# Mutating a minibinder against a polymerase nucleotidyl transferase domain-containing protein

The target, a protein from Pseudomonadota, has this sequence: MTNRSDHTSPTKPGVIDVDRIARDIINATVAAVAPERIVLFGSRARGDAGPDSDLDLLVVSRDSFTPQRTRQGELRRIRQALRAFRLPVDVLLYSSDEIDAWRQSPNHVIARSLREGITVYERS

The starting design is a helical minibinder of 93 residues: MTREERIEYLEKLYEEFLEAVEKTEDPDYKIALVLEFLMTVKQEPFIPAEFKREIRAIALYFEQKDWDNETFRAAKKAVKELVERIRAYLESQ

This is the structural model for those sequences.
Amino acid sequence: MTNRSDHTSPTKPGVIDVDRIARDIINATVAAVAPERIVLFGSRARGDAGPDSDLDLLVVSRDSFTPQRTRQGELRRIRQALRAFRLPVDVLLYSSDEIDAWRQSPNHVIARSLREGITVYERS
Amino acid sequence: MTREERIEYLEKLYEEFLEAVEKTEDPDYKIALVLEFLMTVKQEPFIPAEFKREIRAIALYFEQKDWDNETFRAAKKAVKELVERIRAYLESQ
Repeated sequence: MTNRSDHTSPTKPGVIDVDRIARDIINATVAAVAPERIVLFGSRARGDAGPDSDLDLLVVSRDSFTPQRTRQGELRRIRQALRAFRLPVDVLLYSSDEIDAWRQSPNHVIARSLREGITVYERS
Repeated sequence: MTREERIEYLEKLYEEFLEAVEKTEDPDYKIALVLEFLMTVKQEPFIPAEFKREIRAIALYFEQKDWDNETFRAAKKAVKELVERIRAYLESQ
């Protein structure tokens, strides 16, 4: 089953390579860990990013982490999938239940990401 | 934000981080909190690019270690030292 990344809107000519690189990174992340959702946050979400700004991603796992599927193991899968890209990517990885537990922390980056971020992938 | 407000904000974030790590005994979650703290600080516009690069390097380093109590103790120390350096920078402006 293919991921739902094909629902993204096309970008303008002349900006395609930057947006395409970000889209390729998101698609590779989805292929690596099949997340529930990915939220773009930080300067790129606020609209004040330059072309060399980090790509800041909050990756939401549907299922809780277990000893058989650890947060660190899933982060390693993402890092391996992204090793060929030159754009710096920062990844925060949380499960859906961890996100729900942190909703009450307005200064927390997760809460900021949920308020200020742009959902760039969501599993159907 | 003024210089004083930036320093107070940084110290509040650090205090909240310390409180959060004390509420769990799971080193996996403690290291996740370290990474979250680092990314929160990195987002602030008053943090110079040199510190943002250092923050990313620290985050990647600890991301790749075994996530156990020994690693958390080292990560906590690295966070404390980073906060001290950023505070010194802000005071010197």

The site on the target spans strands, helices and loops. It includes acidic residues (Asp54, Asp56, Asp90), a stretch of largely hydrophobic side chains (Leu92, Tyr94, Trp102, Val109) and several arginines (Arg71, Arg79, Arg112). The binder faces it mainly with helix 2, along with parts of helices 1 and 3 and nearby loops.

Nothing here rests on measured binding: every structure and every effect is a prediction. Each design mutates the binder and is compared with the best design so far.

## Lys12Leu/Met39Lys

What comes of a leucine in helix 1 together with a lysine in helix 2? The pair is expected to hurt, so the starting design stays.

Binder position 12 only grazes the target's Asn107 with either side chain. Met39 rests against the target's Asp90 and Leu92, and lysine does too, but it brings a positive charge near the target's Arg79. Repulsion is a plausible cost, although a similar clash between the binder's Arg56 and Arg79 disappears, and the two mutations are not tested separately.

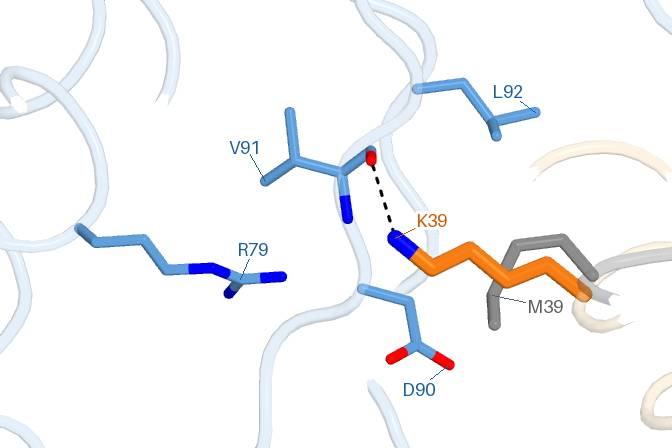
Met39Lys beside Arg79, Asp90 and Leu92, with the old side chain in gray, the new one in orange and target residues in blue. Only one of the repeated predictions is pictured each time, with dashes for its possible hydrogen bonds; the text goes by what most predictions agree on, which may be fewer bonds.

## Glu44Gln/Glu63Ala

How does the binder fare without two of its glutamates? Predicted affinity falls sharply, and the pair is dropped.

Glu44, in the loop after helix 2, forms a salt bridge with the target's Arg112, while glutamine finds no steady partner. Glu63, in helix 3, lies against the target's Leu75, pairs with Arg79 and makes a backbone hydrogen bond to Gln72. Alanine hardly reaches that surface. The binder's Gln43 also loses its hydrogen bond to the target's Asp56. This design alone cannot tell us which loss matters.

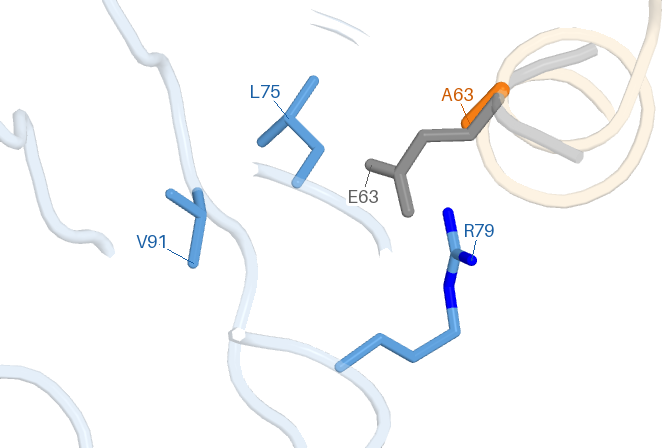
Glu63Ala near the target's Leu75, Arg79 and Val91.

## Lys42Ser

Can serine stand in for this helix 2 lysine? The mutation is strongly disfavored by the calculation and is not kept.

Lys42 forms salt bridges with the target's Asp54, Asp56 and Asp90. Serine is short and neutral, and holds no lasting contact. Because this is a single mutation, the inference is fairly direct: the acidic cluster appears to need a long side chain that delivers a positive charge.

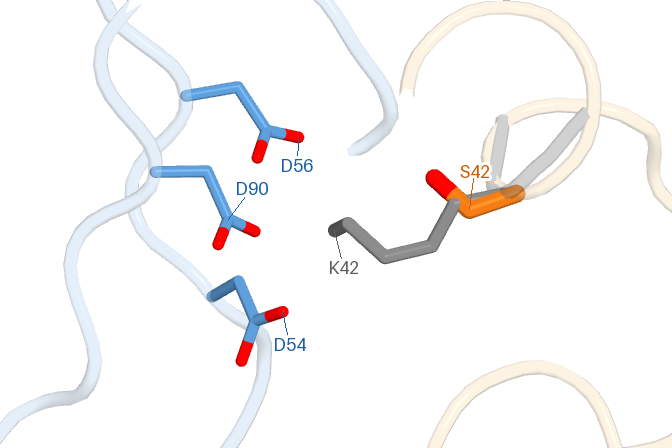
Lys42Ser and the target's Asp54, Asp56 and Asp90.

## Ala32Leu/Glu36Phe

What do two larger hydrophobic residues do in helix 2? The design is predicted to bind more weakly, so the starting sequence remains in place.

Leu32 touches the target's Arg71 and Tyr94 but lacks the backbone hydrogen bond that Ala32 makes to Tyr94. Where Glu36 leans on the target's Val109, phenylalanine spreads across His108, Val109 and Ile110. Meanwhile, the binder's Tyr29 loses touch with the target's Glu98. The added bulk may shift how the helix sits.

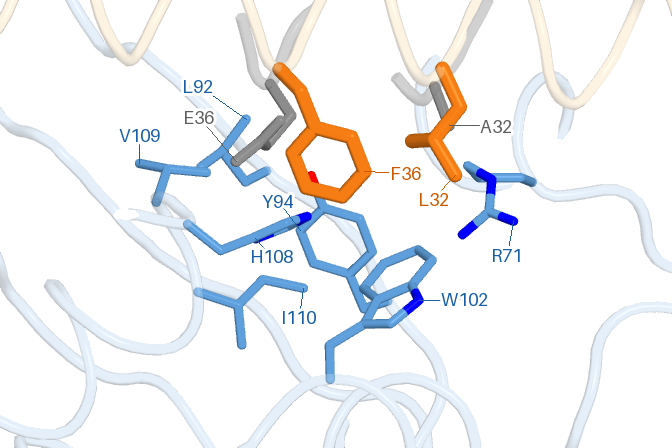
Ala32Leu/Glu36Phe among the target's Arg71, Tyr94, His108, Val109 and Ile110.

## Glu44Gln

And what does Glu44Gln do on its own? Predicted affinity rises, and this becomes the best design so far.

The salt bridge to the target's Arg112 is gone and glutamine makes no steady contact, so the contacts do not explain the gain. Salt bridges can be worth little when water competes for both charges, which may apply here. The result also points to Glu63Ala as the likely source of the earlier pair's large drop.

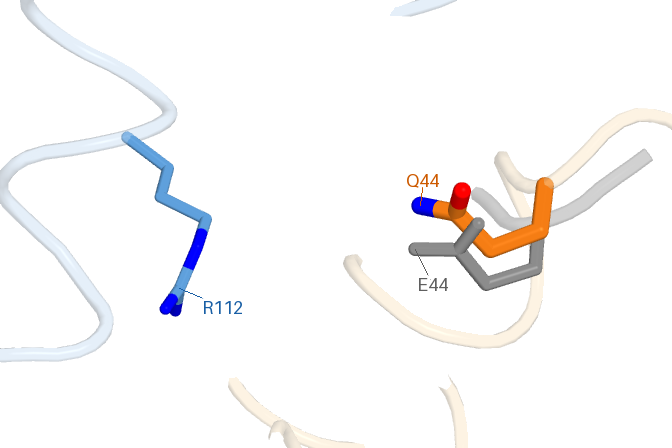
Glu44Gln with the target's Arg112.

## Met39Gly

What happens when position 39 has no side chain? The design is far inferior by the score and is set aside.

In the best design so far, Met39 nestles against the target's Phe41, Asp90 and Leu92. With glycine, the calculation cannot place the binder reliably, so there are no new contacts to interpret. Removing methionine probably leaves a gap over hydrophobic surface, and glycine's flexibility may also weaken the helix.

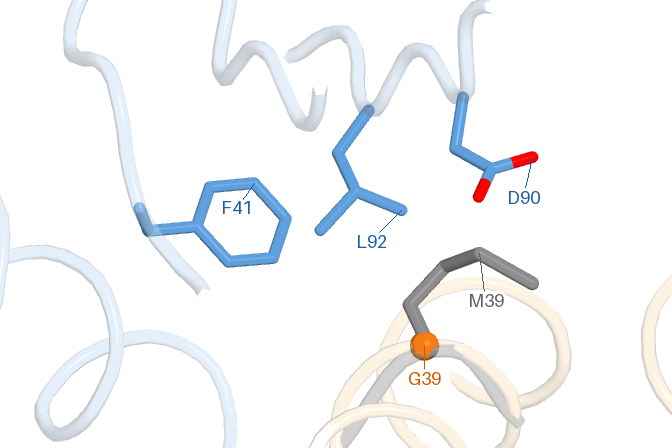
Met39Gly laid onto the earlier design's pose, with the target's Phe41, Asp90 and Leu92.

## Ala32Leu

How does the leucine at position 32 behave alone? Predicted affinity is essentially unchanged, and alanine stays.

Both residues touch the target's Arg71 and Tyr94, though leucine again lacks the backbone hydrogen bond. The binder's Thr40 gains contact with the target's Val109, while its Tyr29 slips off Tyr94 and Glu98, and its Glu36 loses a hydrogen bond to the backbone of Ile110. The net tolerance suggests that Glu36Phe was the costlier half of the earlier pair, though that design did not carry Glu44Gln.

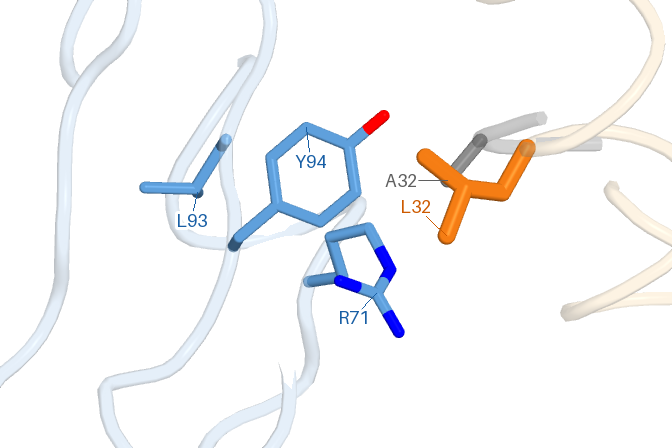
Ala32Leu beside the target's Arg71, Leu93 and Tyr94.

## Met39Asn/Arg56Lys

What about asparagine in helix 2 with lysine in helix 3? The combination is expected to hurt badly and is discarded.

Before the change, Met39 covers the target's Phe41, Asp90 and Leu92. The binder's Arg56 lies on the target's Pro88 and forms a salt bridge with Asp90, despite the nearby positive charge of Arg79. Afterward, the docking is too uncertain to read. A short, polar asparagine seems a poor substitute for methionine, consistent with the other designs at position 39, but Arg56Lys may share the blame.

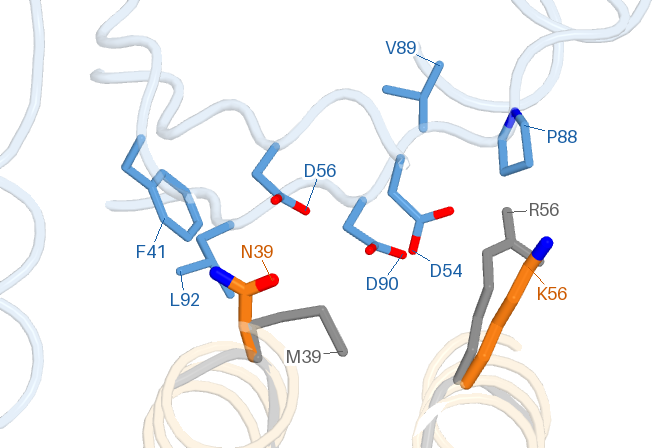
Met39Asn/Arg56Lys laid onto the earlier design's pose, near the target's Phe41, Pro88, Asp90 and Leu92.

## Glu63Asn

Can a neutral amide replace this helix 3 glutamate? Predicted affinity falls, so glutamate is retained.

Asparagine still touches the target's Leu75 but loses the salt bridge to Arg79 and the backbone hydrogen bond to Gln72. Together with the design containing Glu63Ala, this suggests that both reach and negative charge count here. Unlike the salt bridge at position 44, this one appears worth having.

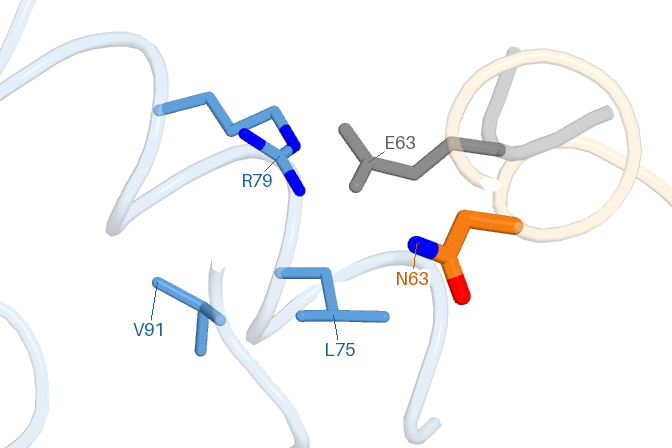
Glu63Asn near the target's Leu75, Arg79 and Val91.

## Glu16Asp/Asp28Tyr

How does a shorter acid in helix 1 combine with a tyrosine in helix 2? The design is predicted to bind much more weakly, and neither mutation is kept.

Binder position 16 is marginal either way, brushing the target's Val109 before and Asn107 after. Asp28 has a salt bridge with the target's Arg71, which tyrosine exchanges for packing and hydrogen bonds with Arg71 and Glu98. Nearby, the binder's Tyr29 and Glu36 lose contacts with the target's Tyr94, and its Ala32 leaves Arg71. Lost charge pairing and a displaced helix are plausible causes, although Asp28Tyr is not isolated.

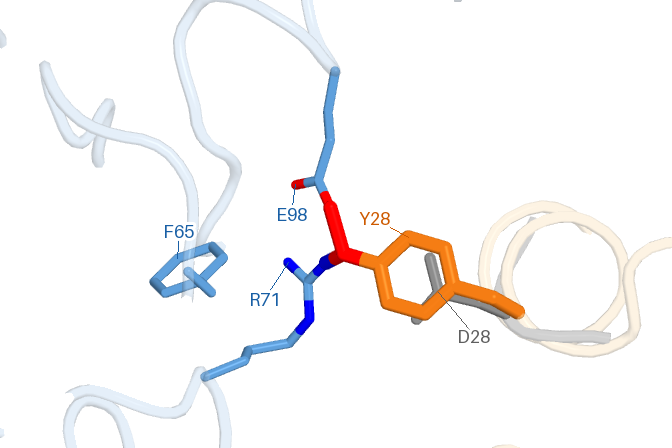
Asp28Tyr with the target's Phe65, Arg71 and Glu98, the old binder laid onto the new pose.

## Tyr29Asp

What does an acid do at the next position in helix 2? It is disfavored by the calculation, and tyrosine stays.

Tyr29 sits against the target's Tyr94, Glu98 and Trp102 and hydrogen bonds to Trp102. Aspartate gives this up for a salt bridge with the target's Arg71, while bringing its negative charge close to Glu98. The new ion pair apparently cannot repay the lost aromatic packing and added repulsion.

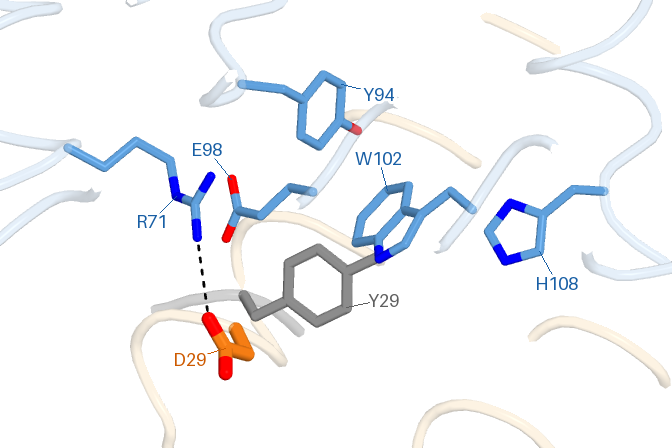
Tyr29Asp among the target's Arg71, Tyr94, Glu98 and Trp102.

## Gln43Tyr

How does an aromatic ring fare at the end of helix 2? This design is inferior by the score and goes no further.

Gln43 touches the target's Gly42 and hydrogen bonds to Asp56 and the backbone of Ser43. Tyrosine contacts Phe41, Gly42 and Arg112 but makes neither bond. Other contacts shift too: the binder's Glu36 trades its hydrogen bonds to the target's Tyr94 and Ile110 for one to His108. This polar corner seems better suited to an amide than a bulky ring.

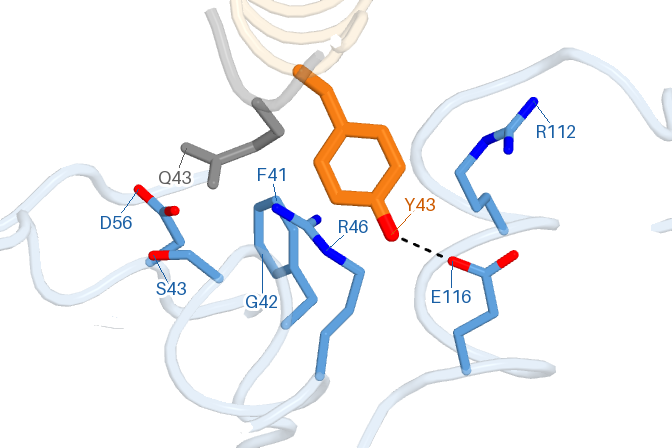
Gln43Tyr near the target's Phe41, Gly42, Ser43, Asp56 and Arg112.

## Glu36Gly

What happens when position 36 has no side chain? The mutation is expected to help, giving a new best design so far.

Glu36 presses against the target's Leu92, Val109 and Ile110, with hydrogen bonds to Tyr94 and the Ile110 backbone. Glycine only skims Leu92, Tyr94 and Ile110, so no added contact accounts for the gain. Perhaps burying a charge here costs more than its hydrogen bonds return. Since the design with phenylalanine also fell behind, lack of room may matter too.

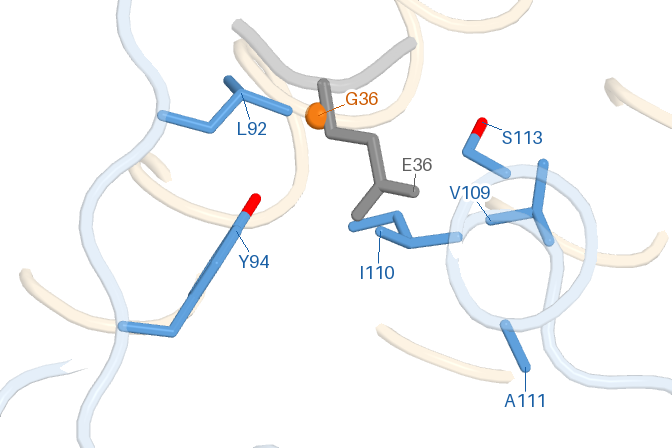
Glu36Gly facing the target's Leu92, Tyr94, Val109 and Ile110.

## Tyr9Leu/Trp67Val

What if two aromatic residues become smaller aliphatic ones? The pair is favored by the calculation and is carried forward with Glu44Gln and Glu36Gly.

In helix 1, Tyr9 by now only grazes the target's Arg112, whereas leucine settles against Asn107. In the loop after helix 3, Trp67 covers the target's Arg71, Gln72 and Leu75, while valine scarcely reaches Gln72. The binder's Met39 moves from the target's Phe41 to Val109, its Thr40 meets His108, and its Glu63 loses the backbone hydrogen bond to Gln72. The binder may be seating itself differently, but neither mutation can take the credit alone.

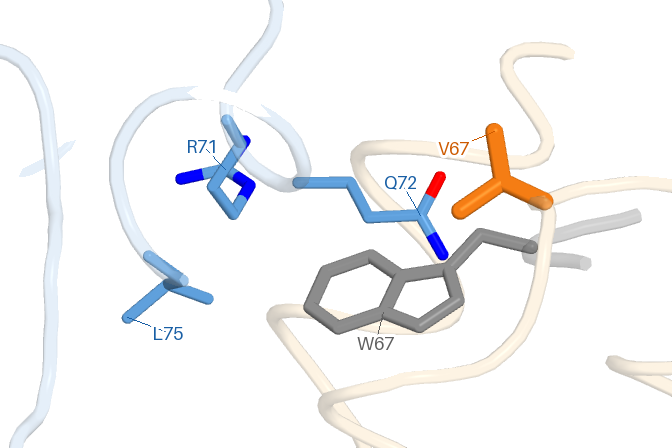
Trp67Val near the target's Arg71, Gln72 and Leu75.

## Asp66Pro

What does proline do in the loop after helix 3? Predicted affinity holds about level, so the mutation is not adopted.

Both aspartate and proline make only glancing contact with the target's Gln72. The binder's Glu63 regains its backbone hydrogen bond to that residue with no clear benefit, suggesting that this bond matters less than the glutamate's salt bridge.

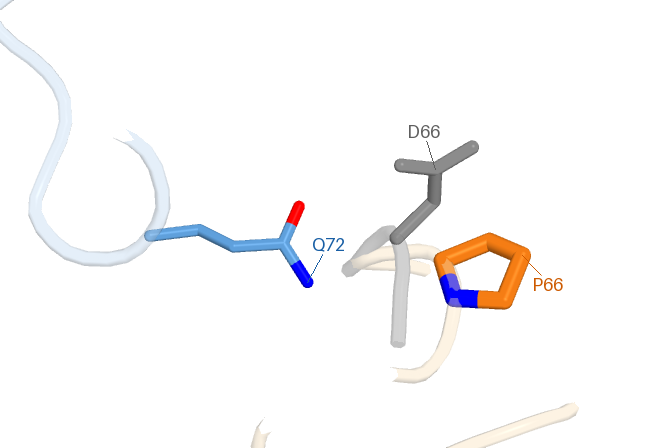
Asp66Pro beside the target's Gln72.

## Gly36Arg/Lys65Leu

How does arginine in helix 2 combine with leucine in that same loop? Predicted affinity falls steeply, and both are rejected.

In the current model, Gly36 makes a backbone hydrogen bond to the target's Tyr94. Arginine preserves it, adds contacts with Trp102, His108 and Ile110, and hydrogen bonds to His108. Leu65 lacks the backbone hydrogen bond from Lys65 to the target's Gln72, and the binder's Leu9 and Ala20 pull away from the target's Asn107 and Trp102. Crowding at position 36 would fit the earlier designs, though Lys65Leu may contribute.

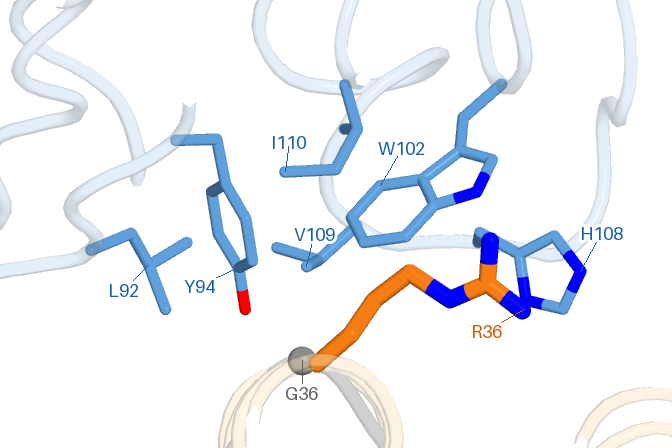
Gly36Arg among the target's Tyr94, Trp102, His108 and Ile110.

## Ala74Lys

Does a lysine in helix 4 make a difference? The design is about equal by the score, and alanine remains.

Neither side chain has a lasting contact with the target, so the added charge probably has little opportunity to affect the interface.

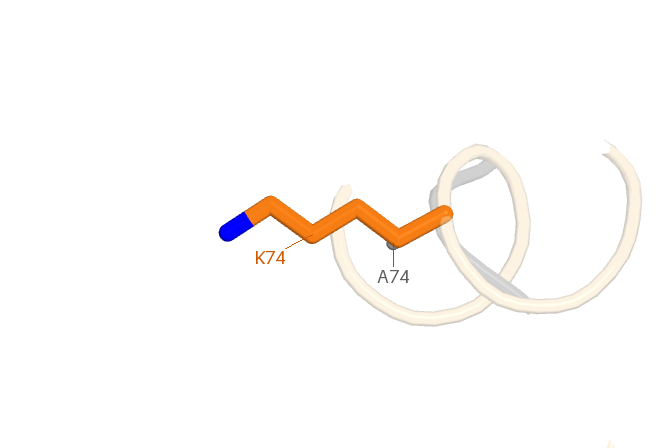
Ala74Lys, with no target residue close enough to be drawn.

## The resulting binder

The best design overall carries Tyr9Leu/Glu36Gly/Glu44Gln/Trp67Val. It is predicted to bind much more tightly than the starting design, and its interface is modelled with confidence.

Its sequence is: MTREERIELLEKLYEEFLEAVEKTEDPDYKIALVLGFLMTVKQQPFIPAEFKREIRAIALYFEQKDVDNETFRAAKKAVKELVERIRAYLESQ

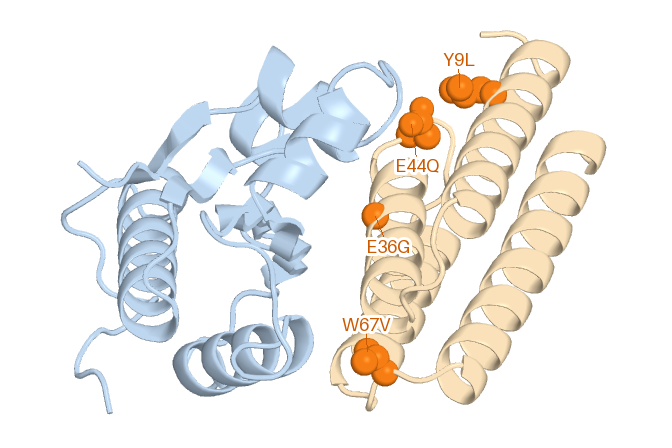
The whole final complex, with the target in pale blue, the binder in pale orange and side chains that differ from the start as orange spheres.

## What this target wants from a binder

The predictions favor an interface built around helix 2. Binder position 42 needs a long, positive side chain for the target's aspartate cluster, and position 39 a hydrophobic one such as methionine over Leu92. Tyrosine at 29 suits the target's Glu98 and Trp102, glutamine at 43 is preferred to tyrosine, and glutamate at 63 complements Arg79. The binder's Asp28 and Arg56, paired with the target's Arg71 and Asp90, also look worth keeping, though each was changed only alongside another mutation.

Elsewhere, the calculation favors restraint: glycine at binder position 36, neutral glutamine at 44, and the combination of leucine at 9 and valine at 67. Positions 32, 66 and 74 tolerate the substitutions tried.

On these predictions, avoid shortening Lys42 or Glu63, putting glycine or a polar residue at 39, placing an acid at 29, or filling position 36 with a large side chain. Extra contacts alone are a poor guide on this surface, where several favored designs give contacts up.